A minibinder for a STAS domain-containing protein from Nitrosomonadales

Target, the STAS domain-containing protein: MMKDMILRDGNRLIVSGAVTIENVVKLTELGSAMLNQEDWVIDMQQVTEVDSSAVSMLLEWQRRAHRQNGQIQFANLPEALKSLAQLYGVSELIPMG

Starting binder: SMAETKYGLLSGWGELLGRAVKKNPKMRPKAKEMIKKYVEKIDPEDIDDDLQEEIDEVQAMFA

Co-folded model of the target and the binder:
């Protein structure tokens, strides 16, 4: 089910499965509903497939967290996603702690 | 909200693809196709005036 693709473990959100244009709107909204003024780590170790929409999702989560005075760090980004971020020239905007 | 999310993703994605095309103009046809595919998946009932305006603006970037 879509709700199982993002699991909360404290202040860590664990993203699983594919992040593509097929599901990115729902995934973005689901993760955004979990964000608050605390600091978060988004763990992407279990992400299996990405396209360029996944980069937009990460940046949208960052924007929403910043509006709530929270911060996000991304962990275990797939190499494909790092490559897309570099292609777009936004690697500096994606904090990979 | 779902409407806010659709707008934000499209706006951000348009900016990302615009940067990519500026760096590598050969990506323009791919960027245009990717935006078209995203827009085609949006339920027409969910497209308000603001989202329609953003769709038009982003698609024009890669026309």
């Amino acid at each position: 089910m879509m709700k199982d693709m993002i699991l909360r473990d404290g202040n860590r959100l664990i993203v699983s499965g594919a992040v593509t244009i097929e599901n990115v709107v729902k995934l973005t909204e689901l993760g955004s509903a979990m964000l608050n003024q605390e600091d978060w780590v988004i763990d992407m170790q279990q992400v299996t497939e990405v396209d360029s929409s996944a980069v937009s999702m990460l940046l949208e989560w960052q924007r929403r967290a910043h509006r709530q005075n929270g911060q996000i760090q991304f962990a275990n980004l797939p190499e494909a996603l790092k490559s897309l971020a570099q292609l777009y020239g936004v690697s500096e905007l994606i904090p990979m702690g | 909200s779902m409407a806010e999310t659709k707008y934000g993703l499209l706006s951000g994605w348009g900016e990302l693809l615009g940067r990519a095309v500026k760096k590598n103009p050969k990506m323009r046809p791919k960027a245009k196709e990717m935006i078209k595919k995203y827009v085609e998946k949006i339920d027409p009932e969910d497209i308000d005036d603001d989202l329609q305006e953003e769709i038009d603006e982003v698609q024009a970037m890669f026309a």

All structures and outcomes here are computed predictions, plausible but untested by measurement.

The first round makes M2R+T5W in the starting design, the initial incumbent. In the binder's first helix, Met2 rests against target Glu29, while Thr5 touches target Val25 and Thr28 and hydrogen-bonds to Glu29 and Arg64. For this pair, predicted binding is far lower. The variant cannot be placed reliably on the target. Tryptophan may be too bulky for the threonine's site, but the effects of the two replacements cannot be separated.

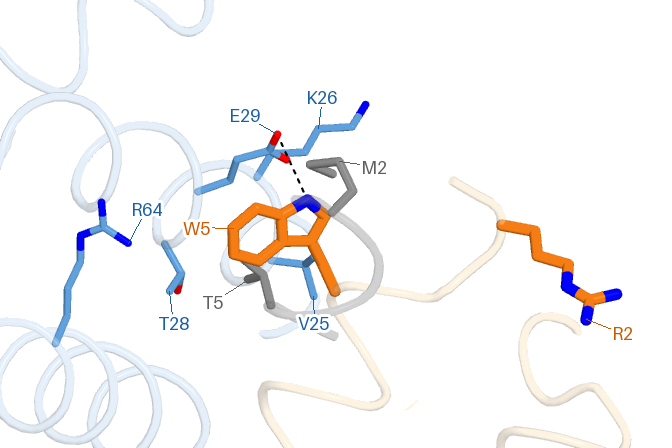
M2R+T5W near target Val25, Thr28, Glu29 and Arg64, with old side chains gray, new ones orange and target residues blue. The close-ups each come from a single predicted structure, whose polar contacts are dashed; a bond that most other predictions lack is treated as absent in the text.

T5R+R19I changes the same threonine along with binder Arg19, which grazes target Tyr88, Gly89 and Val90 from farther along the helix. The computed outcome is a large loss of engagement. No dependable bound arrangement emerges. Since Thr5 has the closer contacts, its loss is a plausible cause, though this round does not isolate it.

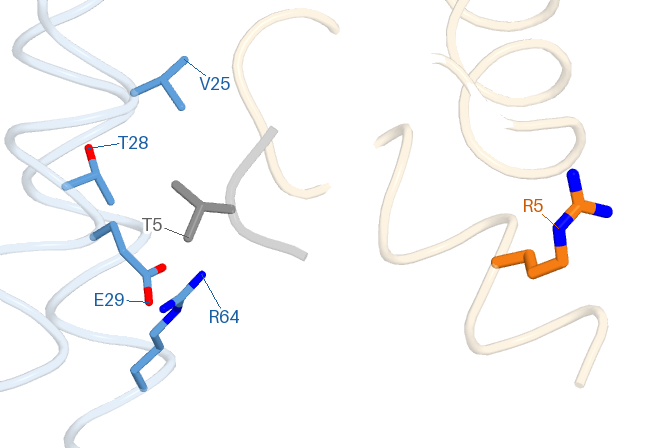
T5R laid onto the earlier design's pose, beside target Val25, Thr28, Glu29 and Arg64.

K41N replaces a lysine in the binder's second helix that lies against target loop residues Ile21 and Glu22, forming a salt bridge with the latter. The variant is predicted to preserve affinity, and the incumbent stays. Asn41 only brushes the loop, and binder Trp13 loses its backbone hydrogen bond to target Ser56. The salt bridge seems to be worth little, as is common where water competes for the charges.

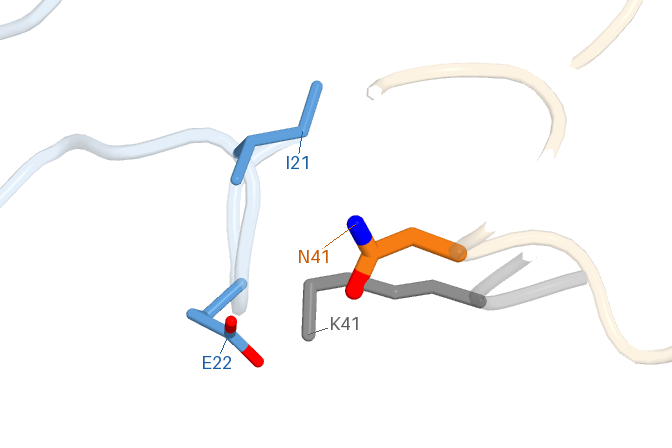
K41N beside target Ile21 and Glu22.

M34I alters another residue of the second helix, a methionine that scarcely reaches target Ser52. Swap in isoleucine and the binder is expected to hold more strongly, making this the new incumbent. Ile34 lightly touches target Ile21 and Ser52, and the backbone bond from binder Trp13 to target Ser56 is lost. These contacts do not explain the gain.

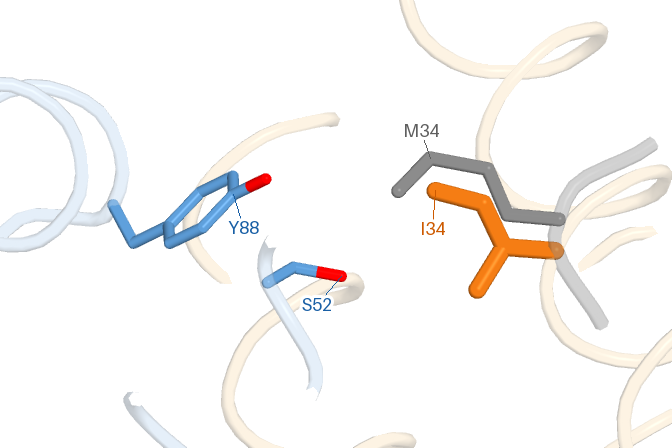
M34I with target Ser52 and Tyr88.

W13L+K41N pairs the lysine replacement with one in the first helix, where binder Trp13 covers target Ile21, Ser52, Ser53 and Ser56 and hydrogen-bonds to Ser52. Modelled binding is far higher, and both replacements join M34I in the incumbent. Leu13 meets just Ser52 and Ser56 of the target, while Asn41 again gives up the salt bridge. K41N alone is neutral, albeit before M34I, which points to W13L as the likelier source. A compact side chain may settle against these small serines more easily than a rigid indole.

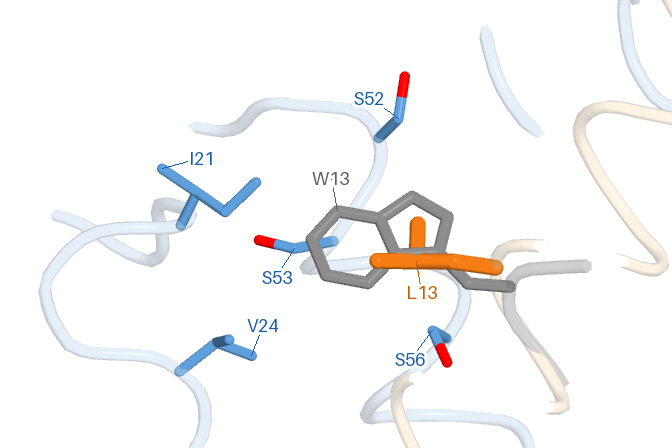
W13L among target Ile21, Ser52, Ser53 and Ser56.

T5K+L16F replaces binder Thr5, still bonded to target Glu29 and Arg64, and binder Leu16, which nestles among target Val55, Ser56, Leu59, Tyr88 and Val90. The predicted result is a severe loss of engagement, with no trustworthy placement of the binder. Lysine may fail to reproduce the threonine's hydrogen bonds, phenylalanine may crowd the leucine's hydrophobic site, or both.

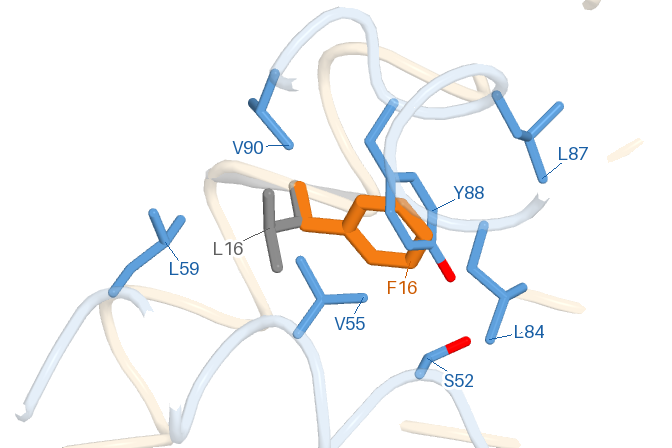
L16F laid onto the earlier design's pose, among target Val55, Leu59, Tyr88 and Val90.

K6A shortens a first-helix lysine that leans on target Val25. The variant is modelled as affinity-enhancing and becomes the incumbent. Ala6 keeps that contact, binder Leu9 now reaches target Glu60, and the backbone of Leu13 bonds to target Ser56. Binder Glu4 loses both a salt bridge to target Arg67 and an unfavorable approach to Glu60, and binder Leu16 parts from target Leu59. The small side chain may let the helix seat itself a little differently.

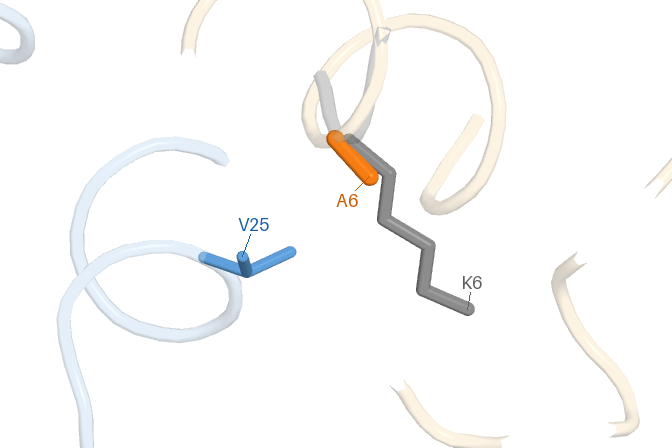
K6A beside target Val25.

L13H+K37L changes both helices. Binder Leu13 touches target Ser52, while binder Lys37 lies on target Ile21 and forms a salt bridge with Glu22. With these swapped in, the binder ends up far weaker in the prediction. His13 hydrogen-bonds to target Ser52 and contacts Ser53 and Ser56; Leu37 keeps only Ile21. Binder Leu17 and Arg19 also lose their packing against target Tyr88 and Val90, respectively. Burying a polar ring could be costly, but the lysine replacement may share the blame.

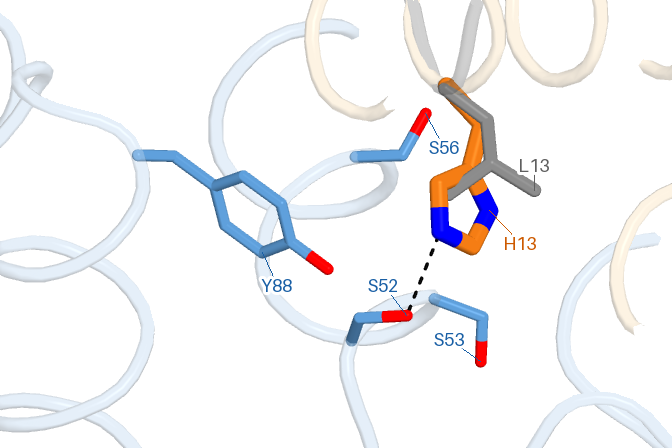
L13H among target Ser52, Ser53, Ser56 and Tyr88.

N41S trims binder Asn41, which in the incumbent rests against target Glu22. For this replacement, computed binding is lower. Ser41 contacts target Ile21 and hydrogen-bonds to its backbone, but binder Lys37 loses its hold on the loop and Leu9 no longer reaches target Glu60. The new bond may come at the price of a poorer overall fit.

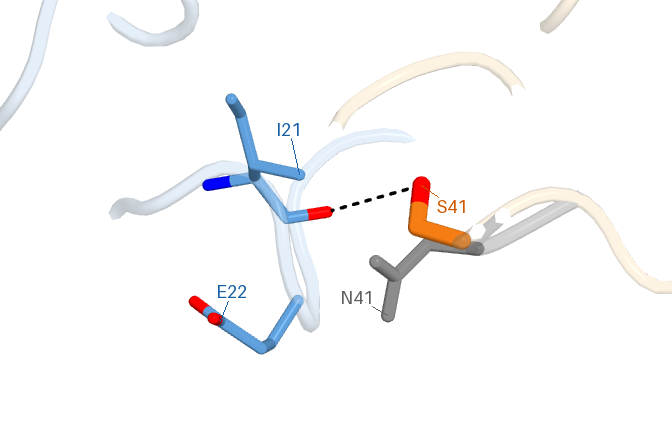
N41S beside target Ile21 and Glu22.

M2Y puts an aromatic ring in place of binder Met2, which now spans target Val25, Lys26 and Glu29. The expected outcome for engagement is essentially no change, so the incumbent stands. Tyr2 retains Val25 and Lys26, while binder Lys37 loses its salt bridge. This position near the chain's end apparently has room for either side chain.

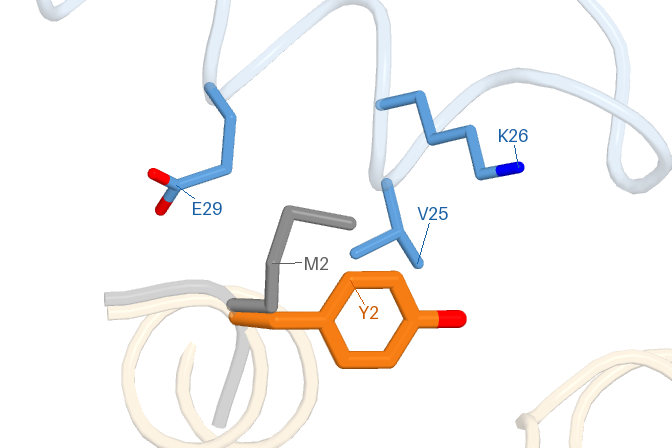
M2Y near target Val25, Lys26 and Glu29.

A6M lengthens the binder alanine that sits against target Val25. The variant is predicted to lower affinity. Met6 still touches the valine, and binder Leu16 regains target Leu59, but Met2 loses target Lys26 and Leu9 loses target Glu60. This partly reverses the shifts seen with K6A, suggesting that length matters more than charge at position 6.

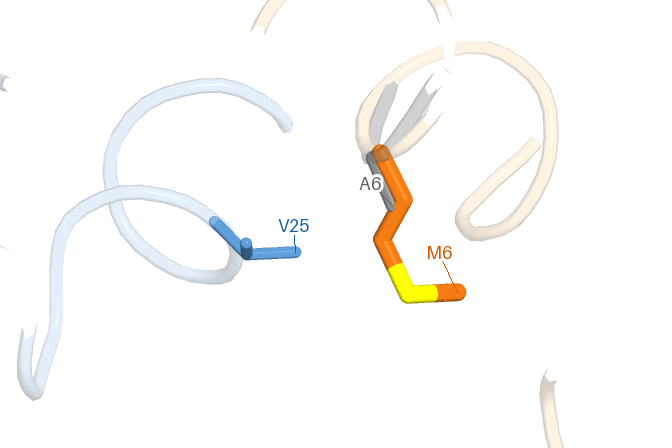
A6M beside target Val25.

K37R keeps the positive charge where binder Lys37 meets target Ile21 and pairs with Glu22. Swap in arginine and the modelled binder holds much like the incumbent, which is retained. Arg37 reproduces both interactions, so either long basic side chain seems to serve.

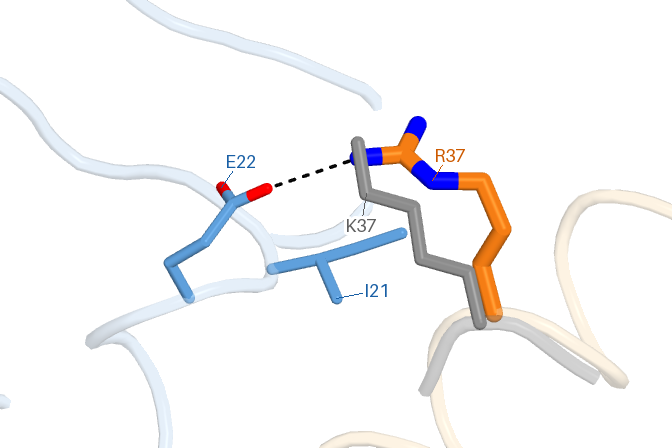
K37R beside target Ile21 and Glu22.

L9E introduces an acid at binder Leu9, a first-helix residue surrounded by target Val24, Val25, Thr28, Ser56, Met57 and Glu60. Predicted binding is much lower. Glu9 hydrogen-bonds to target Thr28 but loses packing against Val25, Ser56 and Met57, and contacts elsewhere along the binder helix fall away. A carboxylate probably pays heavily for shedding water in this largely nonpolar pocket, especially beside target Glu60.

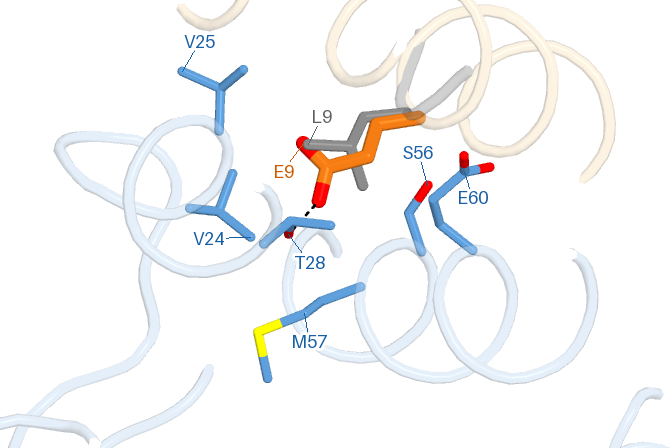
L9E among target Val24, Val25, Thr28, Ser56, Met57 and Glu60.

L9Q exchanges the same enclosed leucine for a neutral amide. The computed effect on engagement is a large loss, and the binder's position becomes too uncertain to assign contacts. Since glutamine is uncharged, polarity alone appears enough to spoil this site.

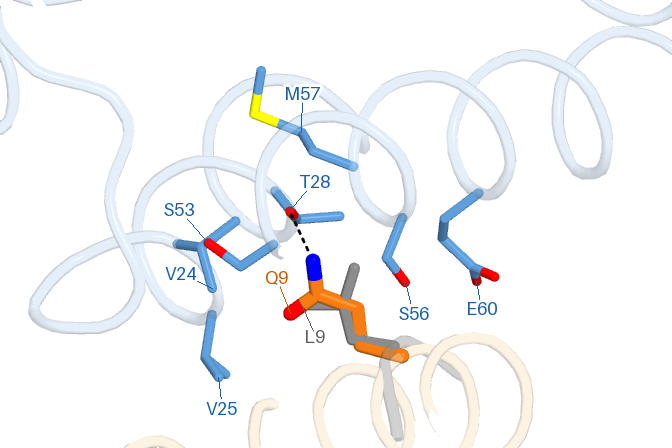
L9Q among target Val24, Val25, Thr28, Ser56 and Met57.

M2R+L9F places a phenyl ring in that leucine's pocket and an arginine where binder Met2 lies across target Val25, Lys26 and Glu29. The variant is modelled as sharply affinity-lowering, and it yields no reliable complex. The ring may not fit, but M2R is never tried alone, so the cause remains open.

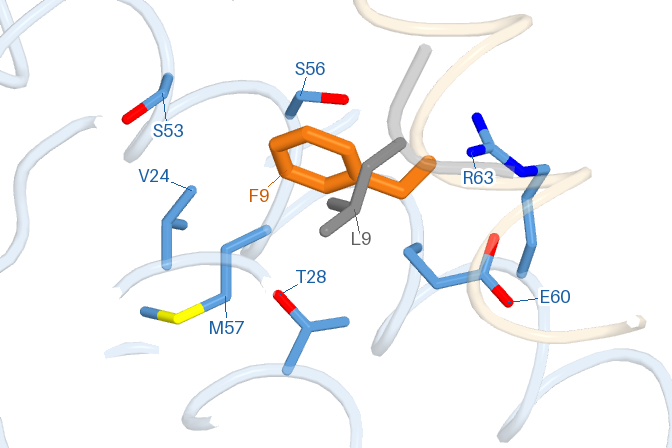
L9F among target Val24, Thr28, Ser56, Met57 and Glu60.

R19I, now on its own, removes a binder arginine that hydrogen-bonds to the backbone of target Gly89 and touches Val90. With isoleucine swapped in, the binder is expected to hold about as well as the incumbent, which stays. Ile19 merely grazes target Tyr88, and binder Lys37 loses its salt bridge. The arginine's contacts thus look dispensable.

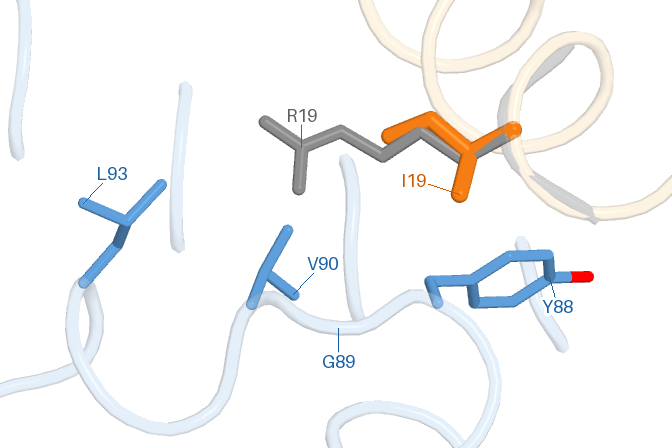
R19I near target Tyr88, Gly89, Val90 and Leu93.

L9H sets an imidazole where binder Leu9 fills the space between the target helices bearing Val24 and Met57. For this replacement, computed binding is far lower. His9 preserves most of the leucine's contacts and adds hydrogen bonds to target Thr28 and Ser56, yet binder Leu13 loses its backbone bond and Lys37 leaves the target loop. The added bonds presumably do not repay the burial of a polar group.

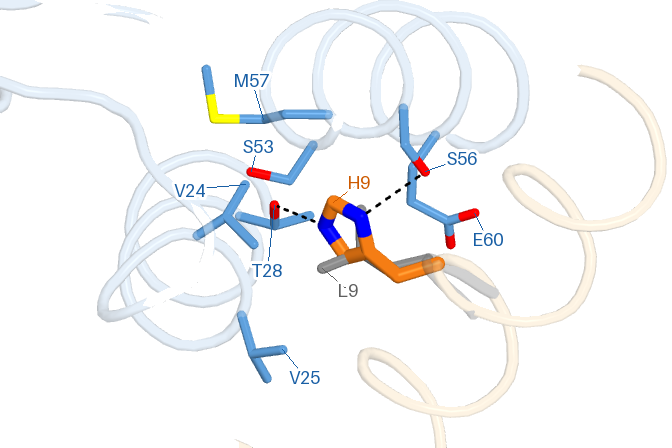
L9H among target Val24, Val25, Thr28, Ser56 and Met57.

T5R alone replaces the binder threonine that fits against target Val25, Thr28 and Glu29 and bonds to Glu29 and Arg64. The predicted outcome is a large loss of engagement. Arg5 forms salt bridges with target Glu29 and Glu60 but comes close to the like charge of Arg64. Binder Lys23 gains a bond to the backbone of target Leu87, while binder Leu9 loses target Glu60. Bulk and repulsion probably outweigh the new pairings, consistent with the poor showing of every variant that enlarges position 5.

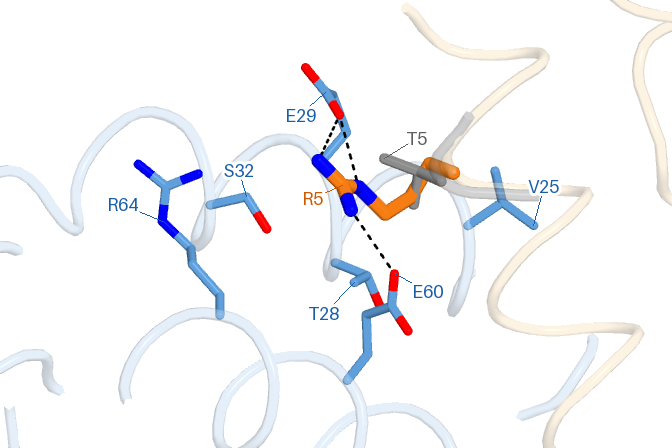
T5R among target Thr28, Glu29, Glu60 and Arg64.

The best-ranked design of the series carries K6A+W13L+M34I+K41N and is predicted to bind far better than the start, with a confidently modelled interface.

Its sequence: SMAETAYGLLSGLGELLGRAVKKNPKMRPKAKEIIKKYVENIDPEDIDDDLQEEIDEVQAMFA

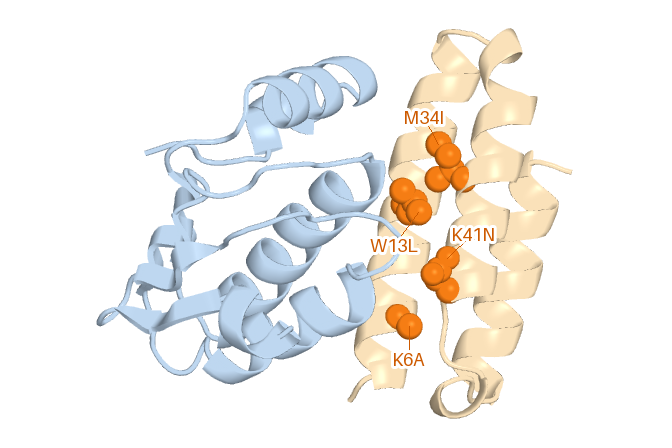
The whole final complex, with the target pale blue, the binder pale orange and the side chains that differ from the start as orange spheres.

Against this target, the predictions favor a binder helix presenting compact, mostly aliphatic side chains. Leu9 is central, filling the pocket around target Val24, Thr28 and Met57, and Thr5 supplies a small hydrogen-bonding group for target Glu29 and Arg64. Alanine is preferred at position 6 against target Val25, and leucine appears best suited to position 13 over target Ser52. Binder Leu16, Leu17 and Ala20 cover the patch around target Tyr88, although none is varied alone. On the second helix, isoleucine is favored over methionine at 34, lysine or arginine at 37 meets the target's Ile21 and Glu22, and position 41 accepts lysine or asparagine. Positions 2 and 19 allow some latitude.

The predictions disfavor polar or charged residues at binder position 9, long or bulky ones at 5 and 6, and serine at 41. Extra hydrogen bonds and salt bridges are not expected to make up for disturbing the close fit of the first helix.